# Mutating a nanobody against a Nocardioides PH domain-containing protein

Our target is a PH (Pleckstrin Homology) domain-containing protein from Nocardioides.

The target sequence: MPNMSSTSWDKTASLYDGPRAVGGRLHVTPDQRLQFRPHGFDRALGGRTLDIGLDTTTRLSRTKRTWFAPRRHVLVETADGTRARPLVNGAADLIERLAGAARTAGANPDVDNH

The starting nanobody, numbered sequentially along its chain: EVQLVESGGGLVQPGGSLRLSCAASGFTFRYYLMSWVRQAPGKGLEWVSLIDGSGDIWYYADSVKGRFTISRDNSKNTLYLQMNSLRAEDTASYYCARVNVEKGTPDVWGQGTLVTVSS

In silico complex, binder last:
């Protein structure tokens, strides 16, 4: 039986960009990079992308729910000060997967998955 | 000028259905999370539903889950709320709102459309 936990995965996401959020695909590669590519329209227009080595991850967290934004986004913080904010279904599962990928890449991030 | 204009409200019997529309203009619609918020007479604001810019990720308040469906058509710059199995407690003014994710709150509101659920 193949070990699917060692393969890459992807997930539909919206990546926060100032007041806005760009829809696209969030992907963790086999070499432990977190990548975001906007959907086709936005990619063609130079929409926001993301490409982070998870070896640089320092903190993974979910933000608190507010009365108006009841779905938490994920915050990924890296040693160089990058703060990426993907909105996803299953944010708790994403944080656990990213923590695993970061540890495989040699990082030891603080994880706040509450 | 940034505008949100709701329509589709009206009087409906319990168990009935309505579809609300919100026409957006003056901004790049697909880049914004959009929300429906309602206010019953004499009550505070109640968040109803939220949808991401591409329409792929959505959330509902427990009070409407299973009865209401949020959607958007980015080619028409329009947000929708399909309301089924309406109850008297759904009576409210319904507002379309553009969410500023940096602030975590709406930064543009429509004028609202009144939904009355009554025999």
């Amino acid at each position: 039986m193949p070990n699917m936990s060692s393969t890459s995965w992807d997930k539909t996401a919206s990546l926060y960009d100032g007041p806005r959020a760009v829809g696209g695909r969030l992907h963790v590669t086999p070499d432990q990079r977190l990548q975001f590519r906007p959907h086709g329209f936005d990619r063609a227009l130079g929409g926001r992308t993301l490409d982070i080595g998870l070896d640089t991850t320092t903190r993974l967290s979910r933000t608190k729910r507010t009365w108006f934004a009841p779905r938490r986004h994920v915050l990924v913080e890296t040693a160089d000060g990058t703060r990426a904010r993907p909105l996803v279904n299953g944010a708790a599962d994403l944080i656990e997967r990213l923590a695993g990928a970061a540890r495989t890449a040699g990082a030891n991030p603080d994880v706040d998955n509450h | 000028e940034v505008q949100l204009v709701e329509s589709g409200g009206g009087l409906v019997q319990p168990g009935g259905s309505l579809r609300l529309s919100c026409a957006a203009s003056g901004f790049t619609f697909r880049y914004y999370l959009m929300s429906w918020v309602r206010q019953a007479p004499g009550k505070g604001l109640e968040w109803v539903s939220l949808i991401d810019g591409s329409g792929d990720i959505w959330y509902y308040a427990d009070s409407v889950k299973g009865r209401f469906t949020i959607s958007r058509d980015n080619s028409k710059n329009t947000l929708y709320l399909q309301m089924n199995s309406l109850r008297a407690e759904d009576t409210a003014s319904y507002y379309c709102a553009r969410v500023n994710v940096e602030k975590g709150t709406p930064d543009v509101w429509g004028q609202g459309t009144l939904v009355t659920v009554s025999s």

Every structure and binding outcome here comes from computation, and none is measured.

## Round 1: S54Y and G104E

The modeled complex suggests that S54Y and G104E together tighten binding relative to the starting design. In CDR2, the small serine only grazes the target's G23 and H39, whereas tyrosine rests against H39 and D42 and hydrogen-bonds to D42. In CDR3, glutamate replaces a barely engaged glycine and forms a salt bridge with the target's R85.

Either mutation could be helping, since each reaches chemistry that the smaller residue leaves unused. We keep both, and this becomes the parent, our best design so far.

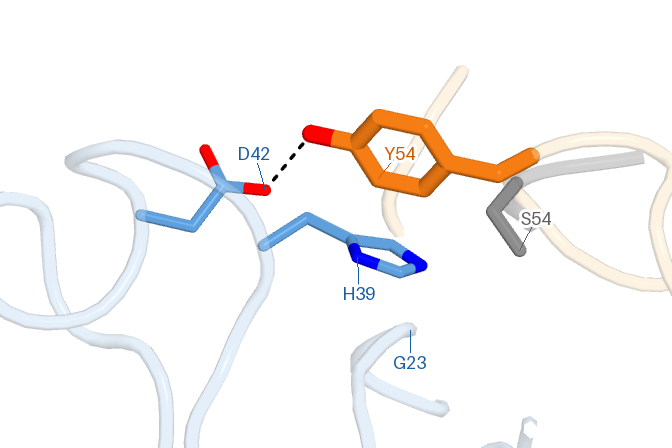
S54Y beside the target's G23, H39 and D42, with the old side chain gray, the new one orange and target residues blue. These views use one predicted model apiece and draw its polar contacts as dashes; some don't hold up in repeat predictions, and the text doesn't count them.

## Round 2: D56G and P106F

In silico, the affinity of the D56G, P106F variant declines relative to the parent. The CDR2 aspartate lies against the target's T12 and hydrogen-bonds to H39, and glycine gives up both interactions. In CDR3, phenylalanine meets the target's F68, which proline already does. We may be sacrificing a useful polar side chain for little in return, so the parent stays.

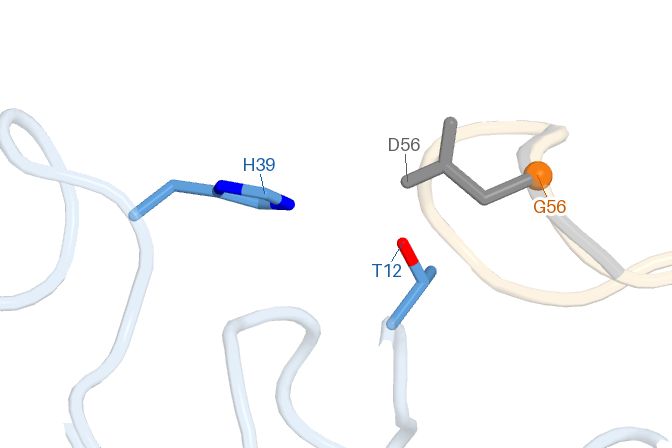
D56G with the target's T12 and H39.

## Round 3: Y31R and L33K

With Y31R and L33K in CDR1, predicted recognition of the target is far poorer than the parent's. The parent's Y31 sits against the target's R20 and D42, with a backbone hydrogen bond to A21, while its L33 touches A21 and L87.

The variant cannot be placed reliably, so we have no new contacts to read. Plausibly, arginine is unwelcome beside R20, or lysine's charge suits a nonpolar patch badly. We keep neither.

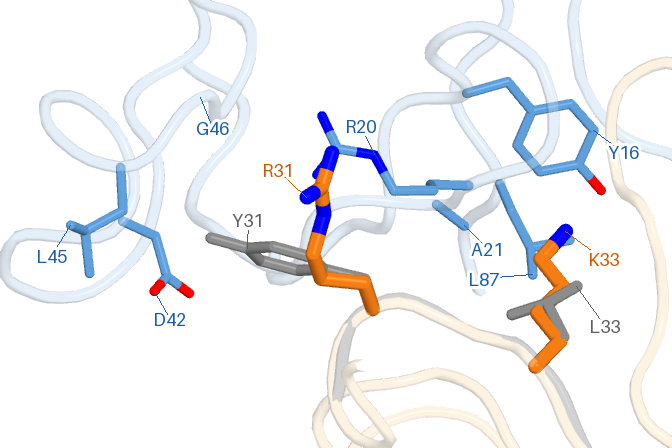
Y31R and L33K laid onto the parent's pose, near the target's R20, A21, D42 and L87.

## Round 4: Y31F and N100T

Carrying Y31F and N100T, the binder is expected to interact much more weakly than the parent does. Phenylalanine preserves the tyrosine's contacts with the target's R20, A21 and D42. The visible damage is in CDR3, where threonine scarcely reaches the target's P19, which asparagine leans on. Next door, the binder's V101 loses both its packing and its backbone hydrogen bond with P19.

That casts suspicion on N100T, although this pair alone cannot settle it. The parent stands.

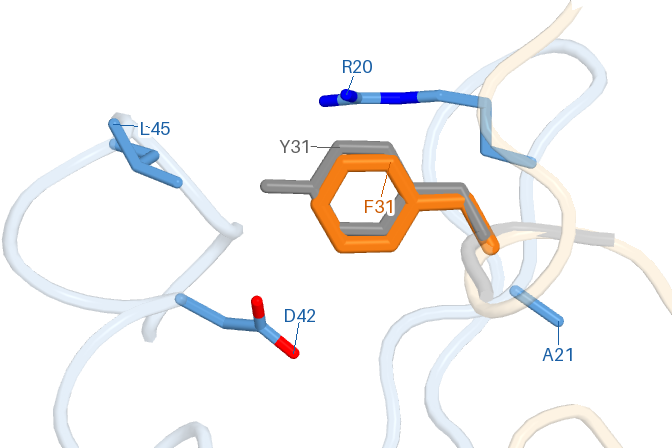
Y31F with the target's R20, A21, D42 and L45.

## Round 5: Y31F and Y59K

Y31F with Y59K probably leaves the binder holding the target more tightly than the parent, according to the prediction. Again, phenylalanine preserves the CDR1 contacts. In CDR2, lysine keeps the tyrosine's contact with the target's R71, gives up L87, and approaches the like-charged R65, which hardly explains a gain.

The neighbors may tell us more: the binder's L50 now meets R71, and W58 makes a backbone hydrogen bond to it. We cannot divide the credit, but Y31F is evidently tolerable, which strengthens the case against N100T. This variant becomes the parent.

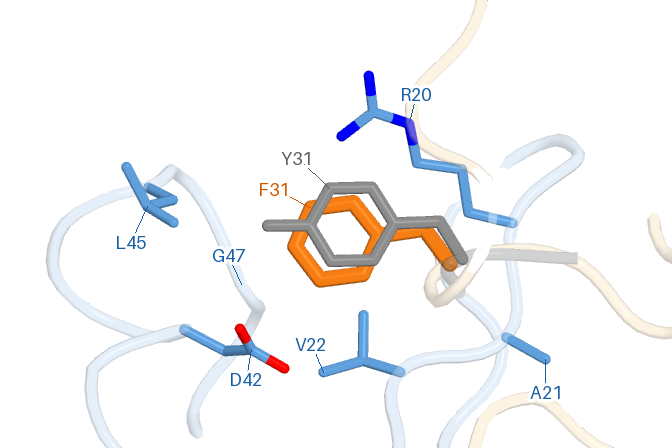
Y31F among the target's R20, A21, V22 and D42.

## Round 6: F31L and E104W

The model suggests that F31L and E104W greatly loosen binding compared with our new parent. In CDR1, leucine holds on to the target's R20 and A21 but trades D42 for V22. The parent's E104 now simply rests on the target's T66, without the earlier salt bridge. Tryptophan there reaches Y16, F68, A69 and R71, and hydrogen-bonds to the target's backbone.

Meanwhile, the binder's Y32 leaves P19, L33 leaves A21, and W58 loses its bond to R71. The new CDR3 contacts may come at the expense of the surrounding fit. We drop the pair.

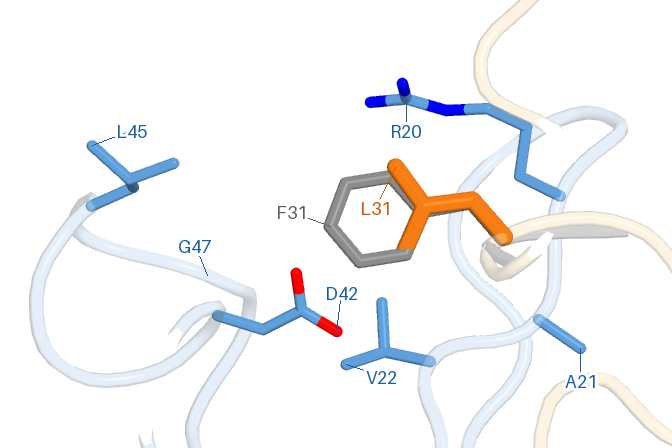
F31L with the target's R20, A21, V22 and D42.

## Round 7: Y32R and E102Q

The computed affinity of the Y32R, E102Q variant falls below the parent's. In CDR1, arginine retains the tyrosine's packing against the target's P19 and R20, and adds a hydrogen bond to the P19 backbone. In CDR3, glutamine engages the target's G18 just as glutamate does.

Apart from the binder's L33 leaving L87, the contacts offer little explanation. Perhaps a positive charge beside R20 is costly. The parent remains.

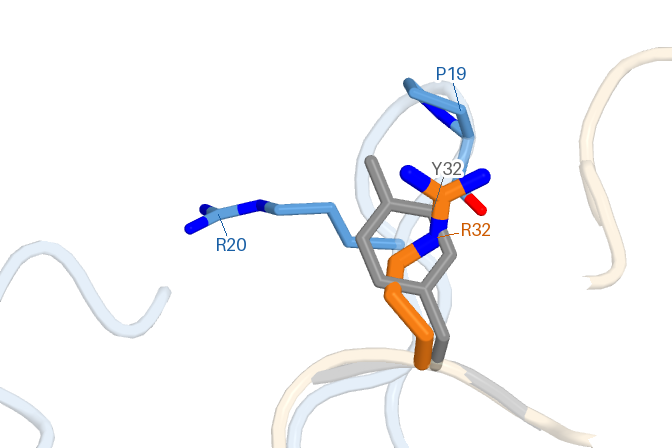
Y32R beside the target's P19 and R20.

## Round 8: R30Q and L33W

In the R30Q, L33W variant, modeled recognition is much poorer than in the parent. Both mutations are in CDR1. Glutamine reduces the salt bridge with the target's D42 to a hydrogen bond. Tryptophan keeps the leucine's contacts with A21 and L87 but exchanges Y16 for P70.

The binder's D52 also loses its hydrogen bond to the target's S14, so the larger ring may be unsettling neighboring CDR2. Neither mutation goes forward.

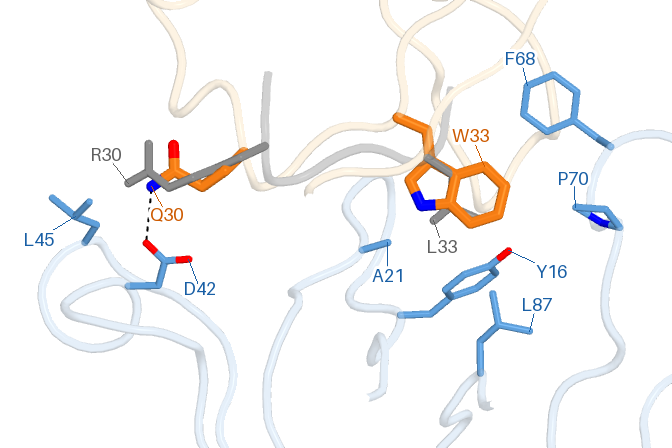
L33W and R30Q with the target's Y16, A21, D42, P70 and L87.

## Round 9: R30D and N100R

Carrying R30D and N100R, the binder forms a predicted interaction far weaker than the parent's. Aspartate reverses the charge facing the target's D42, and the salt bridge gives way to no lasting contact. In CDR3, arginine still touches the target's P19 as asparagine does, but the binder's Y32 comes away from P19 and R20.

Repulsion from D42 and crowding around P19 are both reasonable explanations. We stay with the parent.

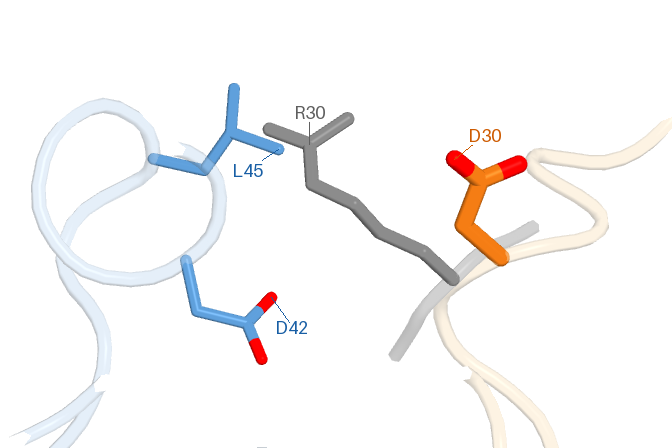
R30D near the target's D42 and L45.

## Round 10: L33P and D56E

L33P and D56E are predicted to leave the binder attached much less tightly than the parent. Proline in CDR1 abandons the target's Y16, A21 and L87, touching P70 instead. In CDR2, the longer glutamate only brushes the target's T12, where aspartate sits snugly, and the binder's D52 again loses S14.

Lysine, tryptophan and proline at position 33 all accompany large predicted losses, suggesting that leucine's size and shape matter, though each comes with a second mutation. The parent holds.

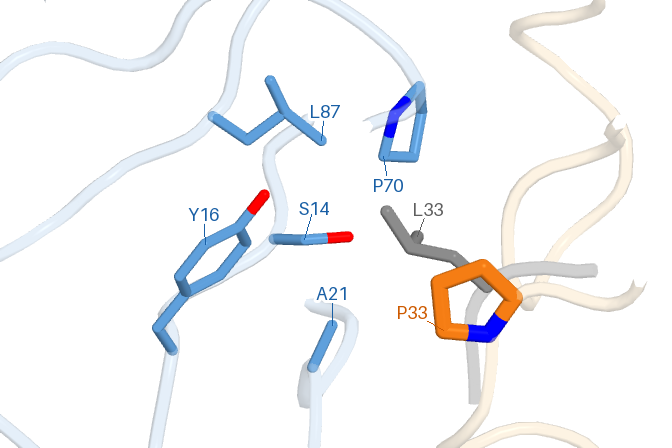
L33P with the target's Y16, A21, P70 and L87.

## Round 11: I57L and E102R

The modeled complex indicates that I57L with E102R loosens binding versus the parent. In CDR2, isoleucine nestles against the target's A13, L87 and V88. Leucine keeps the latter pair but leaves A13 for P70, R71 and N89. In CDR3, arginine touches the target's G18 and P19 but lacks the parent's backbone hydrogen bond to G18.

The altered branching or the lost bond could be responsible, and we keep neither mutation.

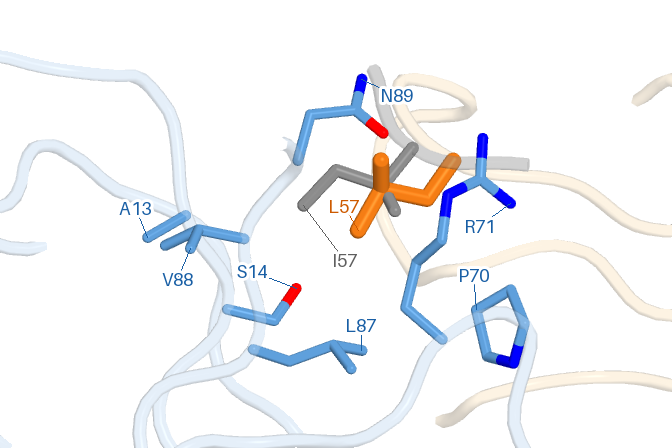
I57L among the target's A13, P70, R71, L87, V88 and N89.

## Round 12: D52I and Y54F

In silico, the D52I, Y54F variant's affinity drops far below the parent's. Both mutations strip polar groups from CDR2. Isoleucine meets the target's P70 but cannot make the aspartate's hydrogen bond to S14. Phenylalanine still lies against G23 and H39 but has no hydroxyl to offer D42.

The binder's L33 also leaves A21 and L87. This region seems to need hydrogen bonding as well as packing, so the parent is unchanged.

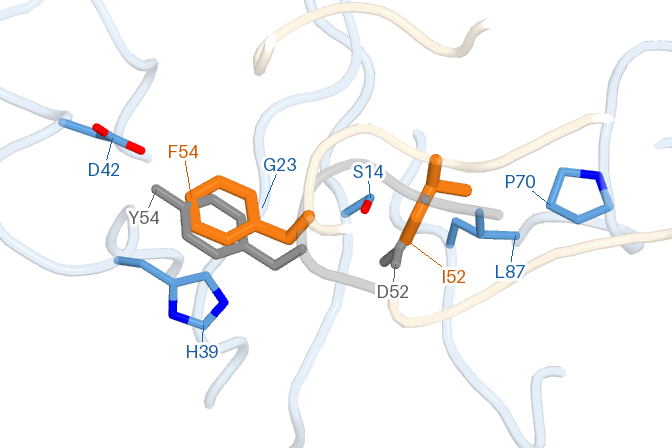
Y54F and D52I with the target's S14, G23, H39, D42 and P70.

## Round 13: Y54R and I57W

With Y54R and I57W, both in CDR2, computed recognition is far poorer than the parent's, and no dependable pose emerges. Arginine might pair with the target's D42, but it removes the ring lying against G23 and H39. Tryptophan may be too bulky for the isoleucine's place beside A13, L87 and V88. These remain guesses, and we discard the pair.

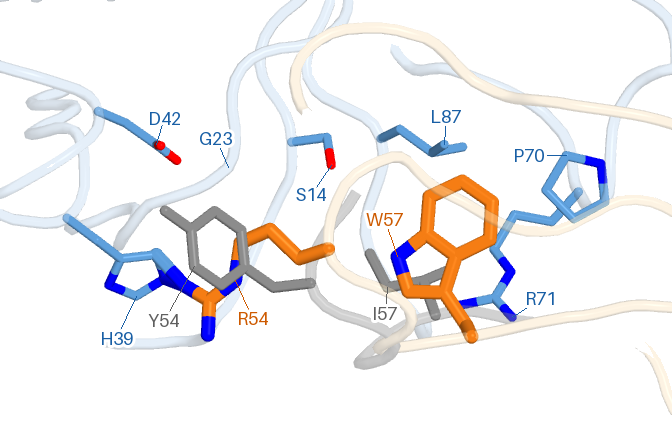
I57W and Y54R near the target's G23, H39, D42 and L87.

## Round 14: R30P and I57P

Carrying R30P and I57P, the binder makes a much weaker modeled interaction than the parent. The CDR1 proline gives up the salt bridge with the target's D42 and touches its F41 and L45 instead. The CDR2 proline has no steady partner, leaving the isoleucine's contacts unmade.

The whole pose shifts, perhaps because proline both removes these side chains and constrains the loops. We retain the parent.

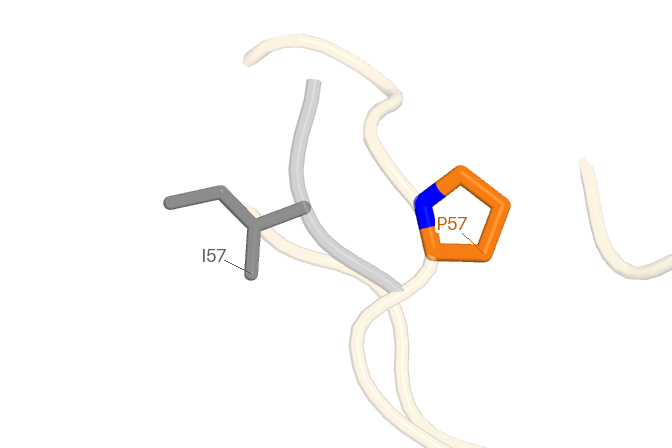
I57P, with the old binder laid onto the new pose and no target residue close enough to draw.

## Round 15: R30H and Y32W

R30H and Y32W probably leave the binder holding on about as tightly as the parent, going by the model. In CDR1, histidine hydrogen-bonds to the target's D42 in place of the salt bridge, and tryptophan covers P19 and R20 as tyrosine does. The binder's E102 loses its backbone bond to G18.

So neither that bond nor the salt bridge appears indispensable, which shifts suspicion in round 8 toward L33W. With no clear gain, the parent stays.

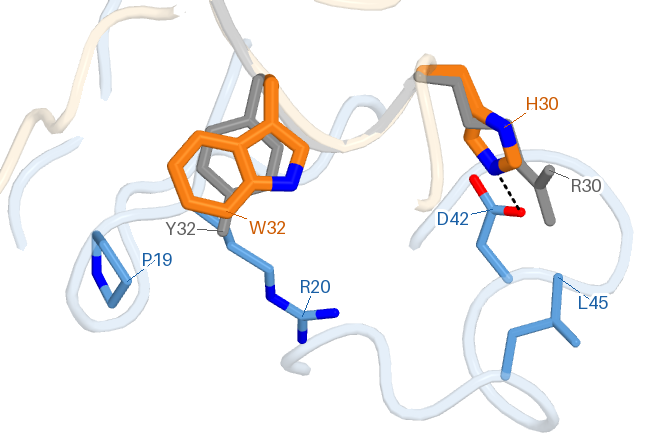
Y32W and R30H with the target's P19, R20 and D42.

## Round 16: I57L and V101N

The modeled complex suggests that I57L and V101N weaken binding relative to the parent. This time the CDR2 leucine keeps all the isoleucine's target partners and adds N89. In CDR3, asparagine preserves the valine's contact with the target's Y16 and P19, including the backbone hydrogen bond, but loses R20.

A polar amide may suit this spot less well than valine, though I57L now appears in two weaker predictions and could share the blame. We keep the parent.

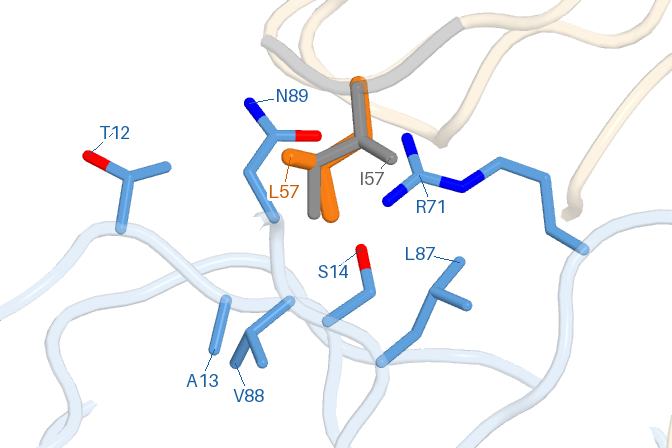
I57L beside the target's A13, L87, V88 and N89.

## Round 17: F31Y and Y32P

The predicted affinity of the F31Y, Y32P variant declines sharply from the parent's. Restoring tyrosine at position 31 keeps the CDR1 contacts and adds a hydrogen bond to the target's D42. Proline at 32, however, loses P19 and R20, and the binder's L50 and W58 let go of R71.

Since earlier parents accommodate Y31, the proline is the likelier cause. Neither mutation is adopted.

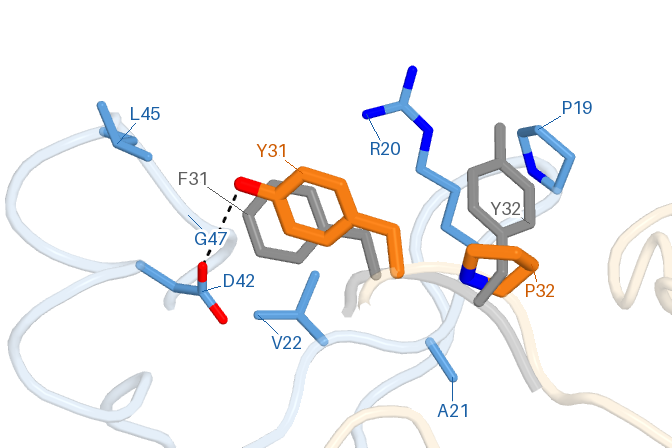
F31Y and Y32P with the target's P19, R20, A21 and D42.

## The design we end with

The best design overall comes from round 5 and carries Y31F, S54Y, Y59K and G104E. It has a confidently modeled interface and is predicted to bind better than the starting nanobody.

Its sequence: EVQLVESGGGLVQPGGSLRLSCAASGFTFRFYLMSWVRQAPGKGLEWVSLIDGYGDIWKYADSVKGRFTISRDNSKNTLYLQMNSLRAEDTASYYCARVNVEKETPDVWGQGTLVTVSS

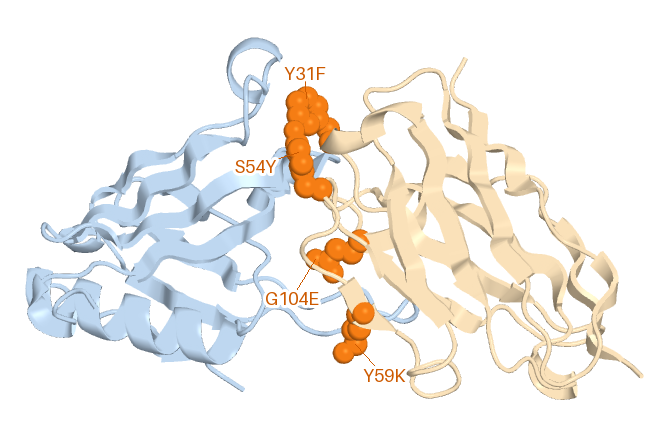
The final complex, with the target pale blue, the binder pale orange and side chains that differ from the start shown as orange spheres.

## What this target wants

Because our mutations come in pairs, these preferences are inferences. In CDR1, the predictions favor arginine or histidine at 30, facing the target's D42, aromatic rings at 31 and 32 along P19 and R20, and leucine at 33 against Y16, A21 and L87.

In CDR2, they favor aspartate at 52 for the target's S14, tyrosine at 54 for H39 and D42, aspartate at 56 beside T12, and isoleucine at 57 against A13, L87 and V88. Lysine at 59 is accommodated near R71. In CDR3, they favor keeping N100, V101 and E102 along the target's G18 to R20, with glutamate at 104. The binder's L45, P106 and W109 complete the interface at the target's W67 and F68.

The predictions discourage proline at the CDR1 and CDR2 contacts, new positive charges at 31 to 33, tryptophan at 33, 57 or 104, and removing the polar groups at 52 and 54 together. Above all, they favor side chains that fit while leaving their neighbors' contacts in place.